# Reshaping a minibinder against a bacterial STAS domain

The target was a bacterial STAS domain-containing protein, and the sequence used may represent just one domain of it. The binding site was mostly helical. One stretch, from serine to arginine, mixed small, nonpolar and positively charged side chains, and a neighbouring patch added nonpolar surface along with a lysine and another arginine.

Target sequence: MSQFKFMSYERQGDGLCLRFKNLRPSELEIQDSFQEIKKIIADEKANKVALSLGPNMECMYSVFLGKIISLQRQLNDLGGKLAVCHVSPQVKSIFAACKLDDRFCFTEDFPSALLALNK

Starting binder, a helical miniprotein of 84 residues: NNKENKLIKLAVNLAFVLKEEGLPKEEIKDILKELVKVIKTKEQLAFARKVLIKRVKQEPDPEISKEVISILIEVLVEFIKSKQ

Predicted complex (target, then binder):
Amino acid sequence: MSQFKFMSYERQGDGLCLRFKNLRPSELEIQDSFQEIKKIIADEKANKVALSLGPNMECMYSVFLGKIISLQRQLNDLGGKLAVCHVSPQVKSIFAACKLDDRFCFTEDFPSALLALNK
Amino acid sequence: NNKENKLIKLAVNLAFVLKEEGLPKEEIKDILKELVKVIKTKEQLAFARKVLIKRVKQEPDPEISKEVISILIEVLVEFIKSKQ
Repeated sequence: MSQFKFMSYERQGDGLCLRFKNLRPSELEIQDSFQEIKKIIADEKANKVALSLGPNMECMYSVFLGKIISLQRQLNDLGGKLAVCHVSPQVKSIFAACKLDDRFCFTEDFPSALLALNK
Repeated sequence: NNKENKLIKLAVNLAFVLKEEGLPKEEIKDILKELVKVIKTKEQLAFARKVLIKRVKQEPDPEISKEVISILIEVLVEFIKSKQ
């Protein structure tokens, strides 16, 4: 049984693939999810992370966006990087409104994310 | 309009989240500079002020509120000056 309530994960070589168990998390659940992500990263000693936002993550709370920005910064500081996949057009437009679309690695799926993480 | 008001809410709330996450002031300003460009009218500025006041009331750390207010003012002033 998984110890993690909000996140599921799978290690794939050097990469760590993360999914949200709840397709429509509340703001509090998003905060708790990212606490779990932090612990998973630490437990796995990972610095290359693929985070799935799919398939139904069309609402982007400010806390969600801020946590994703912070996660990328954390991984970059560790010498790794973040790839984000399964991103809806609605979520992509929010990143574009902040001019963040060029600062993040967006891919279609986990296989593409894992390839991008090893470049 | 509703689209622009949503972006104003995003800018204010994101500023607080990024400051709480520990990002340096200049990085937060860089992220917010495009979002604040939607503030073009007195009505939109009044709405932004209302959103900011509400979020300040929810923030337990007054130093975070002070820093975010400073950041938002600086970004807006820089935007206004860039139009001159």

All structures, and the direction of every change in binding, came from computation, and none was checked by experiment.

In the starting model, the binder's first helix lay along the target from S62 to S70. A loop and the beginning of the second helix met target R73, and that helix continued past target A97, C98, K99, L100 and R103. Each step made one or more swaps in the current lead, the best design up to that point, and was compared with it.

## 1. L35Y

With L35Y, the binder was predicted to bind much worse, and the starting design remained the current lead. L35, in the binder's second helix, had rested against target A97 and C98. Tyrosine kept touching C98 and formed a hydrogen bond to its backbone, but lost A97. A rigid aromatic ring may have been too bulky for this spot, and the new hydrogen bond evidently did not compensate.

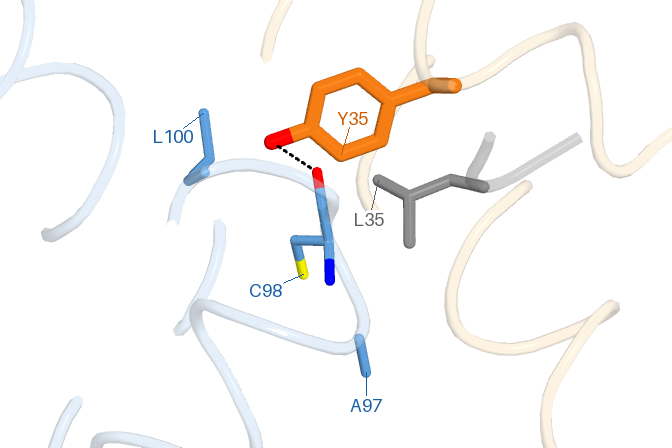
The L35Y swap beside target A97, C98 and L100, with the old side chain in gray, the new one in orange and target residues in blue. Here and below, any dashes link polar atoms that lie close in one sampled model; the text follows the consensus of the predictions, so the two can differ.

## 2. L14I/L18V

The pair L14I/L18V was predicted to bind much worse and was dropped. Both positions lay in the binder's first helix. I14 still met target L65, whereas V18 kept I69 but no longer reached G66. Elsewhere, binder L10 gained contact with target C98, binder L35 lost A97, and binder D30 lost its salt bridge to R103.

Isoleucine and valine branch close to the backbone, so they fill space differently from leucine and favor helices less. The distant changes suggested that the binder had shifted, though neither swap could be singled out.

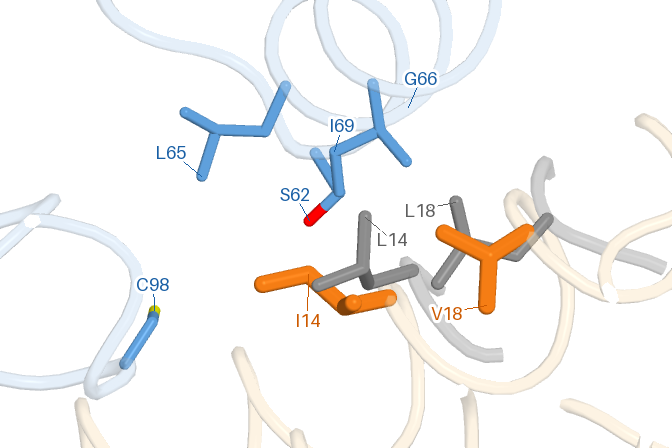
The L14I/L18V swaps with target S62, L65, G66, I69 and C98.

## 3. L10I/L35M

L10I/L35M was predicted to bind better and became the current lead. In the first helix, L10 had touched target S62 and L65, while I10 leaned on C98 instead. In the second helix, M35 kept the contact with C98 and gave up A97. Binder L7 now reached both A97 and C98, and binder D30 added a backbone hydrogen bond with target R103.

Nonpolar side chains had thus gathered around C98, and flexible methionine may have adapted to the space better than tyrosine had. Because the swaps came together, the credit belonged to the pair.

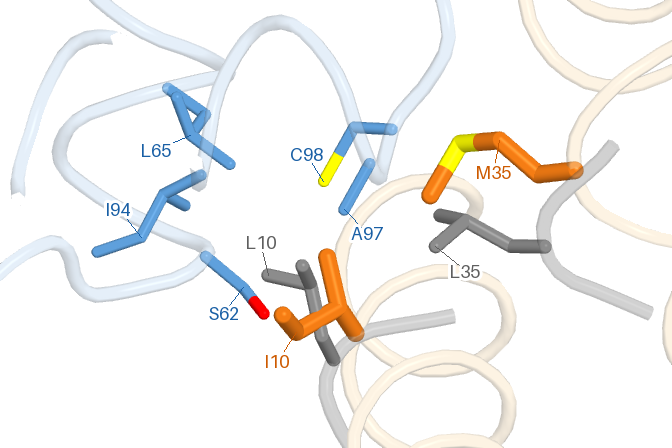
The L10I/L35M swaps with target S62, L65, I94, A97 and C98.

## 4. E20H

E20H left predicted binding essentially unchanged, so it was not kept. Position 20 lay in the binder's first helix, next to the interface residue E21, yet neither glutamate nor histidine made lasting contact with the target. Neighbouring residues in a helix point in different directions, which probably explained why this negative charge was dispensable.

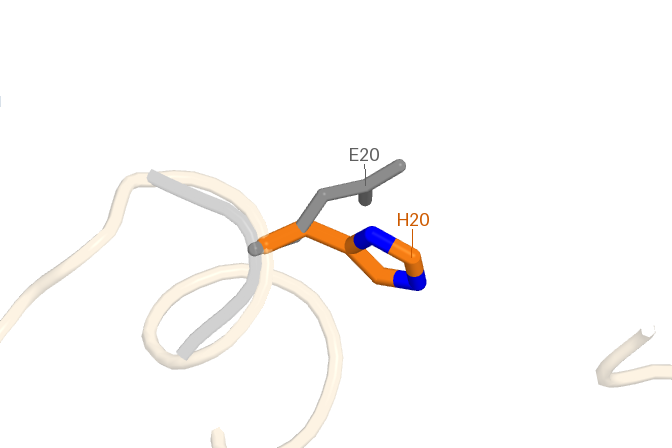
The E20H swap, with no target residue near enough to be drawn.

## 5. L18R

The prediction for L18R was much worse binding, and the swap was discarded. Binder L18 had covered target G66 and I69. With arginine there, the complex could not be modelled reliably, so no new contacts could be described. Glycine has no side chain and leaves room for a nonpolar neighbour to come close. A long, charged residue would plausibly be costly to bury there, especially with the positive K67 and R73 on the same target helix.

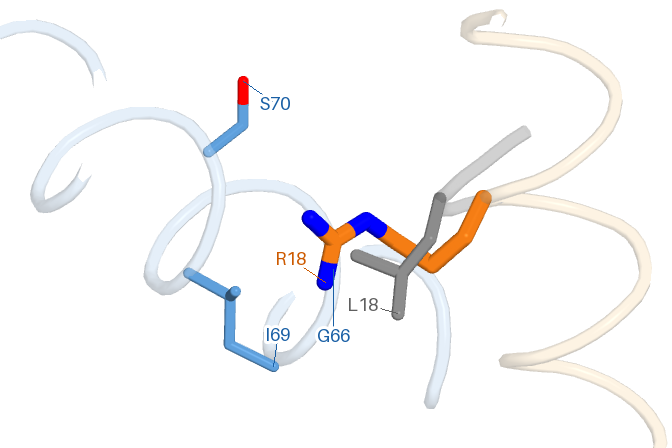
The L18R swap with target G66, I69 and S70.

## 6. D30N

Predicted binding held level with D30N, and the current lead stayed as it was. D30, in the binder's second helix, had formed a salt bridge and a backbone hydrogen bond with target R103. Asparagine, similar in size but uncharged, had no persistent contact with the target. The bridge therefore seemed to contribute little overall, as can happen when water competes for both charges.

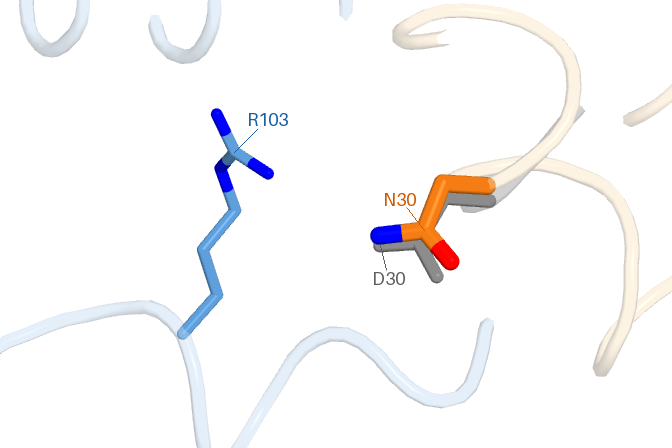
The D30N swap beside target R103.

## 7. L7V

L7V was predicted to bind better, and it joined L10I/L35M in the current lead. Early in the binder's first helix, L7 had touched target A97 and C98. The shorter valine touched only A97, while binder I31 gained contact with target R103.

Trimming this side chain may have eased crowding around C98, which binder I10 and M35 also contacted, and let the second helix settle. A side chain could evidently touch less of the target and still suit the interface better.

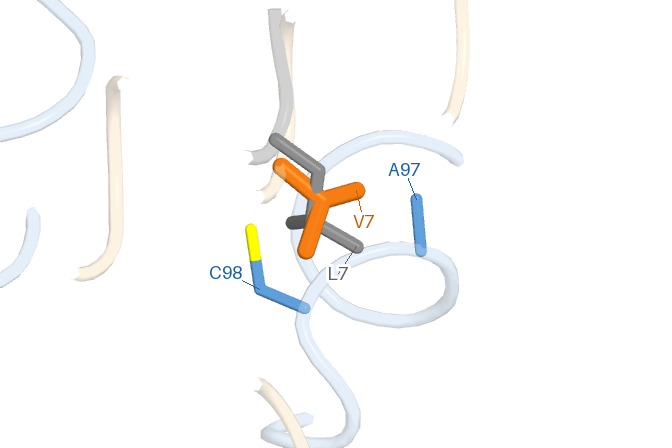
The L7V swap with target A97 and C98.

## 8. L14Y/E21D

Combining L14Y/E21D gave a design predicted to bind much worse, which was set aside. In the current lead, binder L14 lay against target L65 and I69. Farther along the first helix, E21 touched target K67 and S70, with a salt bridge to the lysine and a hydrogen bond to the serine.

The variant yielded no trustworthy model of the complex. Tyrosine might have overfilled the nonpolar patch, and aspartate might have been too short for the polar partners, but these possibilities could not be separated.

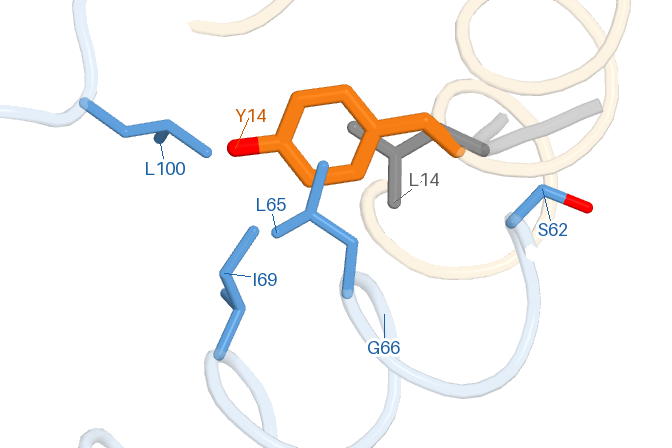
The L14Y swap with target S62, L65, G66, I69 and L100.

## 9. E21Q

E21Q was predicted to bind worse and was not adopted. Glutamine preserved the hydrogen bond to target S70, but the salt bridge to K67 disappeared, along with the close packing against both residues. Binder V17 also lost touch with target G66.

Glutamine has nearly the shape of glutamate, so the missing charge was the likely cause. Removing a salt bridge had made little difference at binder position 30, showing that similar-looking interactions could carry different weight in the predictions.

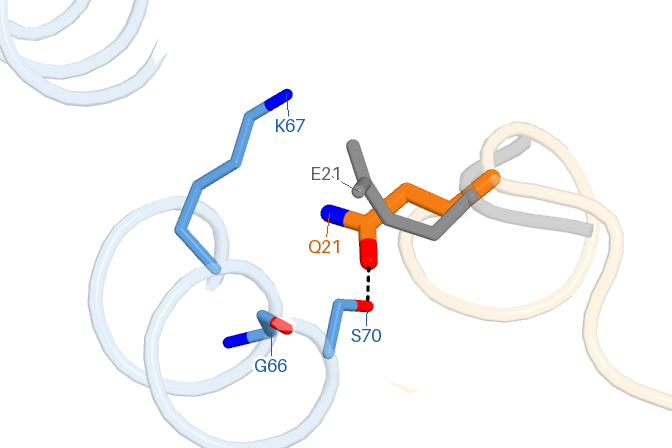
The E21Q swap with target G66, K67 and S70.

## 10. E20H/V38A

For E20H/V38A, predicted binding showed no real change, and neither swap was carried forward. Binder position 20 in the first helix and position 38 in the second stayed out of regular contact with the target, both before and after. The result agreed with that of E20H alone.

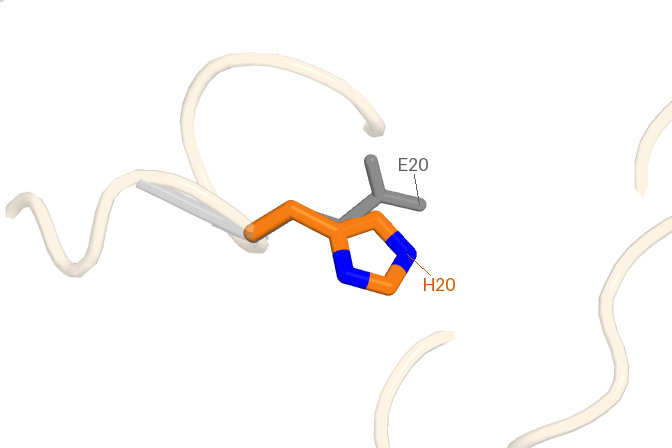
The E20H swap, with no target residue within drawing range.

## 11. L14V/D30F

The L14V/D30F variant was predicted to bind worse, leaving the current lead in place. V14 kept target L65 but exchanged I69 for G66, and binder I10 and N13 moved against target S62, with N13 forming a hydrogen bond. F30 lost the interactions with R103 and found no replacement.

Since D30N had shed the R103 interactions without a predicted penalty, their loss was an unlikely explanation by itself. The shorter reach of valine or an unpartnered phenylalanine ring could each have contributed.

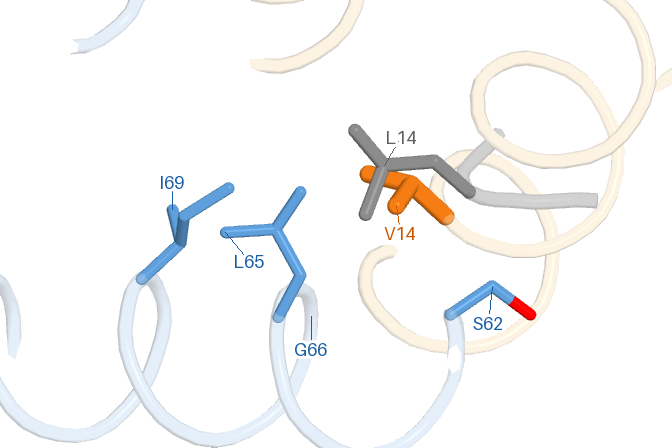
The L14V swap with target S62, L65, G66 and I69.

## 12. E27D/D30Y

Much worse binding was predicted for E27D/D30Y, and both swaps in the second helix were dropped. D27 retained the salt bridge to target R73 but lost the snug contact that the longer glutamate had made. Y30 gave up the salt bridge and hydrogen bond with R103, instead lying against K99 and R103 and hydrogen bonding to the K99 backbone.

The surroundings rearranged too. Binder L23 moved from target R73 to I69 and S70, binder P24 met R73, and binder I31 lost both I69 and R103. Displacing I31 may have outweighed the new contacts, though either swap could have caused it.

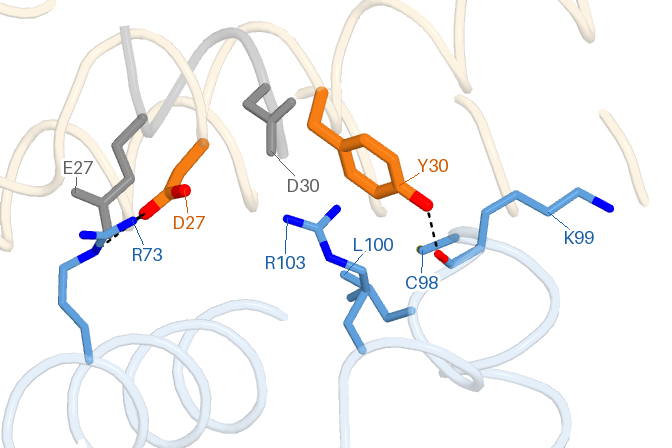
The E27D/D30Y swaps with target R73, C98, K99, L100 and R103.

## 13. K83L

K83L made no appreciable difference to predicted binding and was left out. The position lay in the binder's fourth helix, near the end of the chain, where neither lysine nor leucine engaged the target. The added nonpolar surface apparently had nothing on the target to bury itself against.

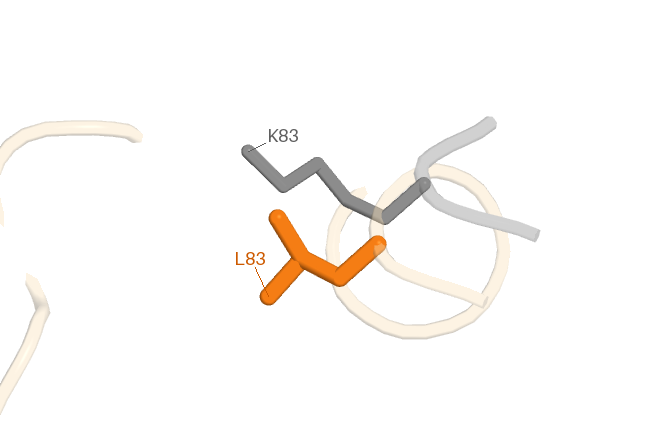
The K83L swap, with no target residue close enough to show.

## 14. V38A

On its own, V38A was predicted to bind about as well as the current lead, which was retained. Neither valine nor alanine at this position in the second helix held a contact with the target. Together with steps 4 and 10, this made it unlikely that E20H and V38A had concealed opposing effects when paired.

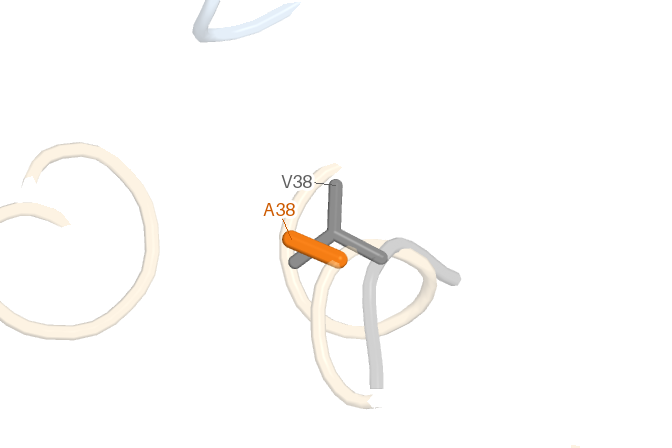
The V38A swap, with no target residue near enough to appear.

## 15. E21K/D30N

E21K/D30N was predicted to bind much worse and was not kept. K21 lost the glutamate's interactions with target K67 and S70 and placed a positive charge close to K67. N30 lost the salt bridge to R103 but here kept the backbone hydrogen bond.

D30N alone had been neutral in an earlier lead, so the charge reversal was the probable cause. This fitted E21Q as well: removing the attraction was unfavorable in the predictions, and introducing repulsion appeared more so.

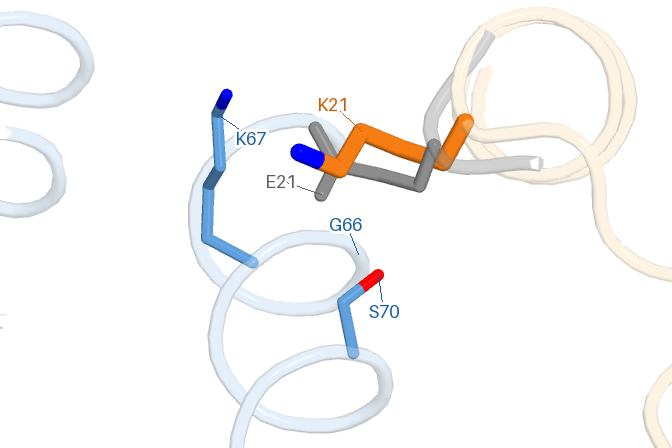
The E21K swap with target G66, K67 and S70.

## 16. E34P/M35N

With E34P/M35N, the design was predicted to bind worse, and the current lead stood. P34 still touched target K99, as glutamate had. N35 stayed against C98 and added a hydrogen bond to its backbone.

These contacts did not explain the decline. Proline lacks the backbone hydrogen that a helix needs and may have strained the second helix, while asparagine put a polar group where methionine had been nonpolar. Either could have mattered.

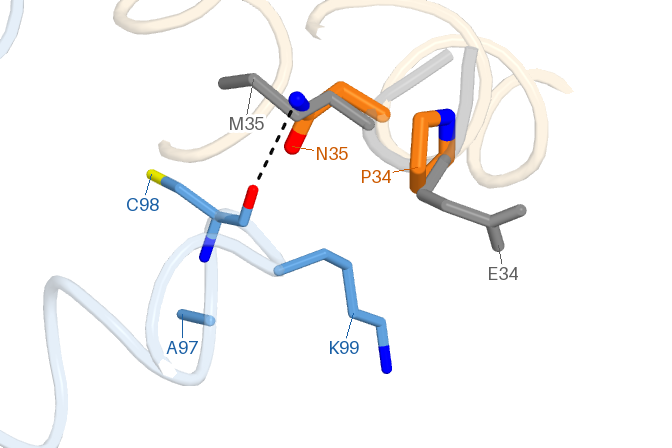
The E34P/M35N swaps with target A97, C98 and K99.

## The resulting design

The best design overall was the lead from step 7, carrying L7V/L10I/L35M. It was predicted to bind better than the starting binder, and its interface was modelled with confidence.

Final binder sequence: NNKENKVIKIAVNLAFVLKEEGLPKEEIKDILKEMVKVIKTKEQLAFARKVLIKRVKQEPDPEISKEVISILIEVLVEFIKSKQ

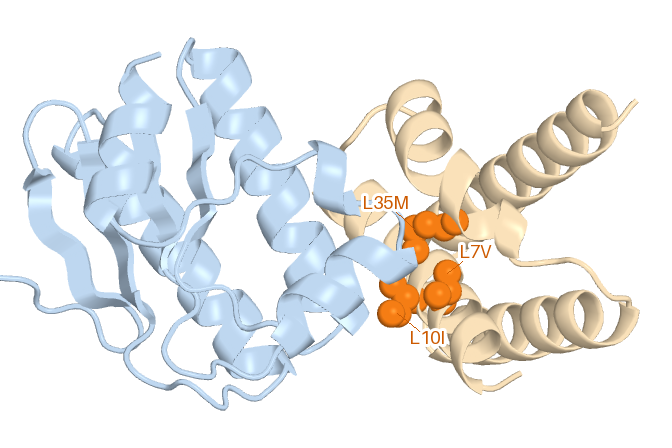
The whole final complex, with the target in pale blue, the binder in pale orange and the side chains that differ from the start as orange spheres.

## What this target wanted from a binder

The predictions favored a nonpolar stripe on the binder's first helix, with L14, V17 and L18 covering target V63, L65, G66 and I69, supported by I31 from the second helix. Every variant that replaced L14 or L18 was predicted to bind worse, although only L18R was tested alone. Around target A97 and C98, the models preferred modest nonpolar side chains: valine at binder position 7, and isoleucine at 10 together with methionine at 35.

Among the charged positions, the clearest predicted preference was for glutamate at binder position 21, facing target K67 and S70. Binder E27 paired with target R73 but was never varied alone. Position 30 accepted aspartate or asparagine, and the swaps at 20, 38 and 83, which lacked target contacts, made no predicted difference.

The predictions argued against arginine at binder position 18, a neutral or positive residue at 21, and tyrosine at 35. Paired swaps also cast doubt on aromatic rings at 14 or 30 and on proline at 34 with asparagine at 35. Overall, they favored a close nonpolar fit and a well-placed negative charge over extra bulk or added hydrogen bonds.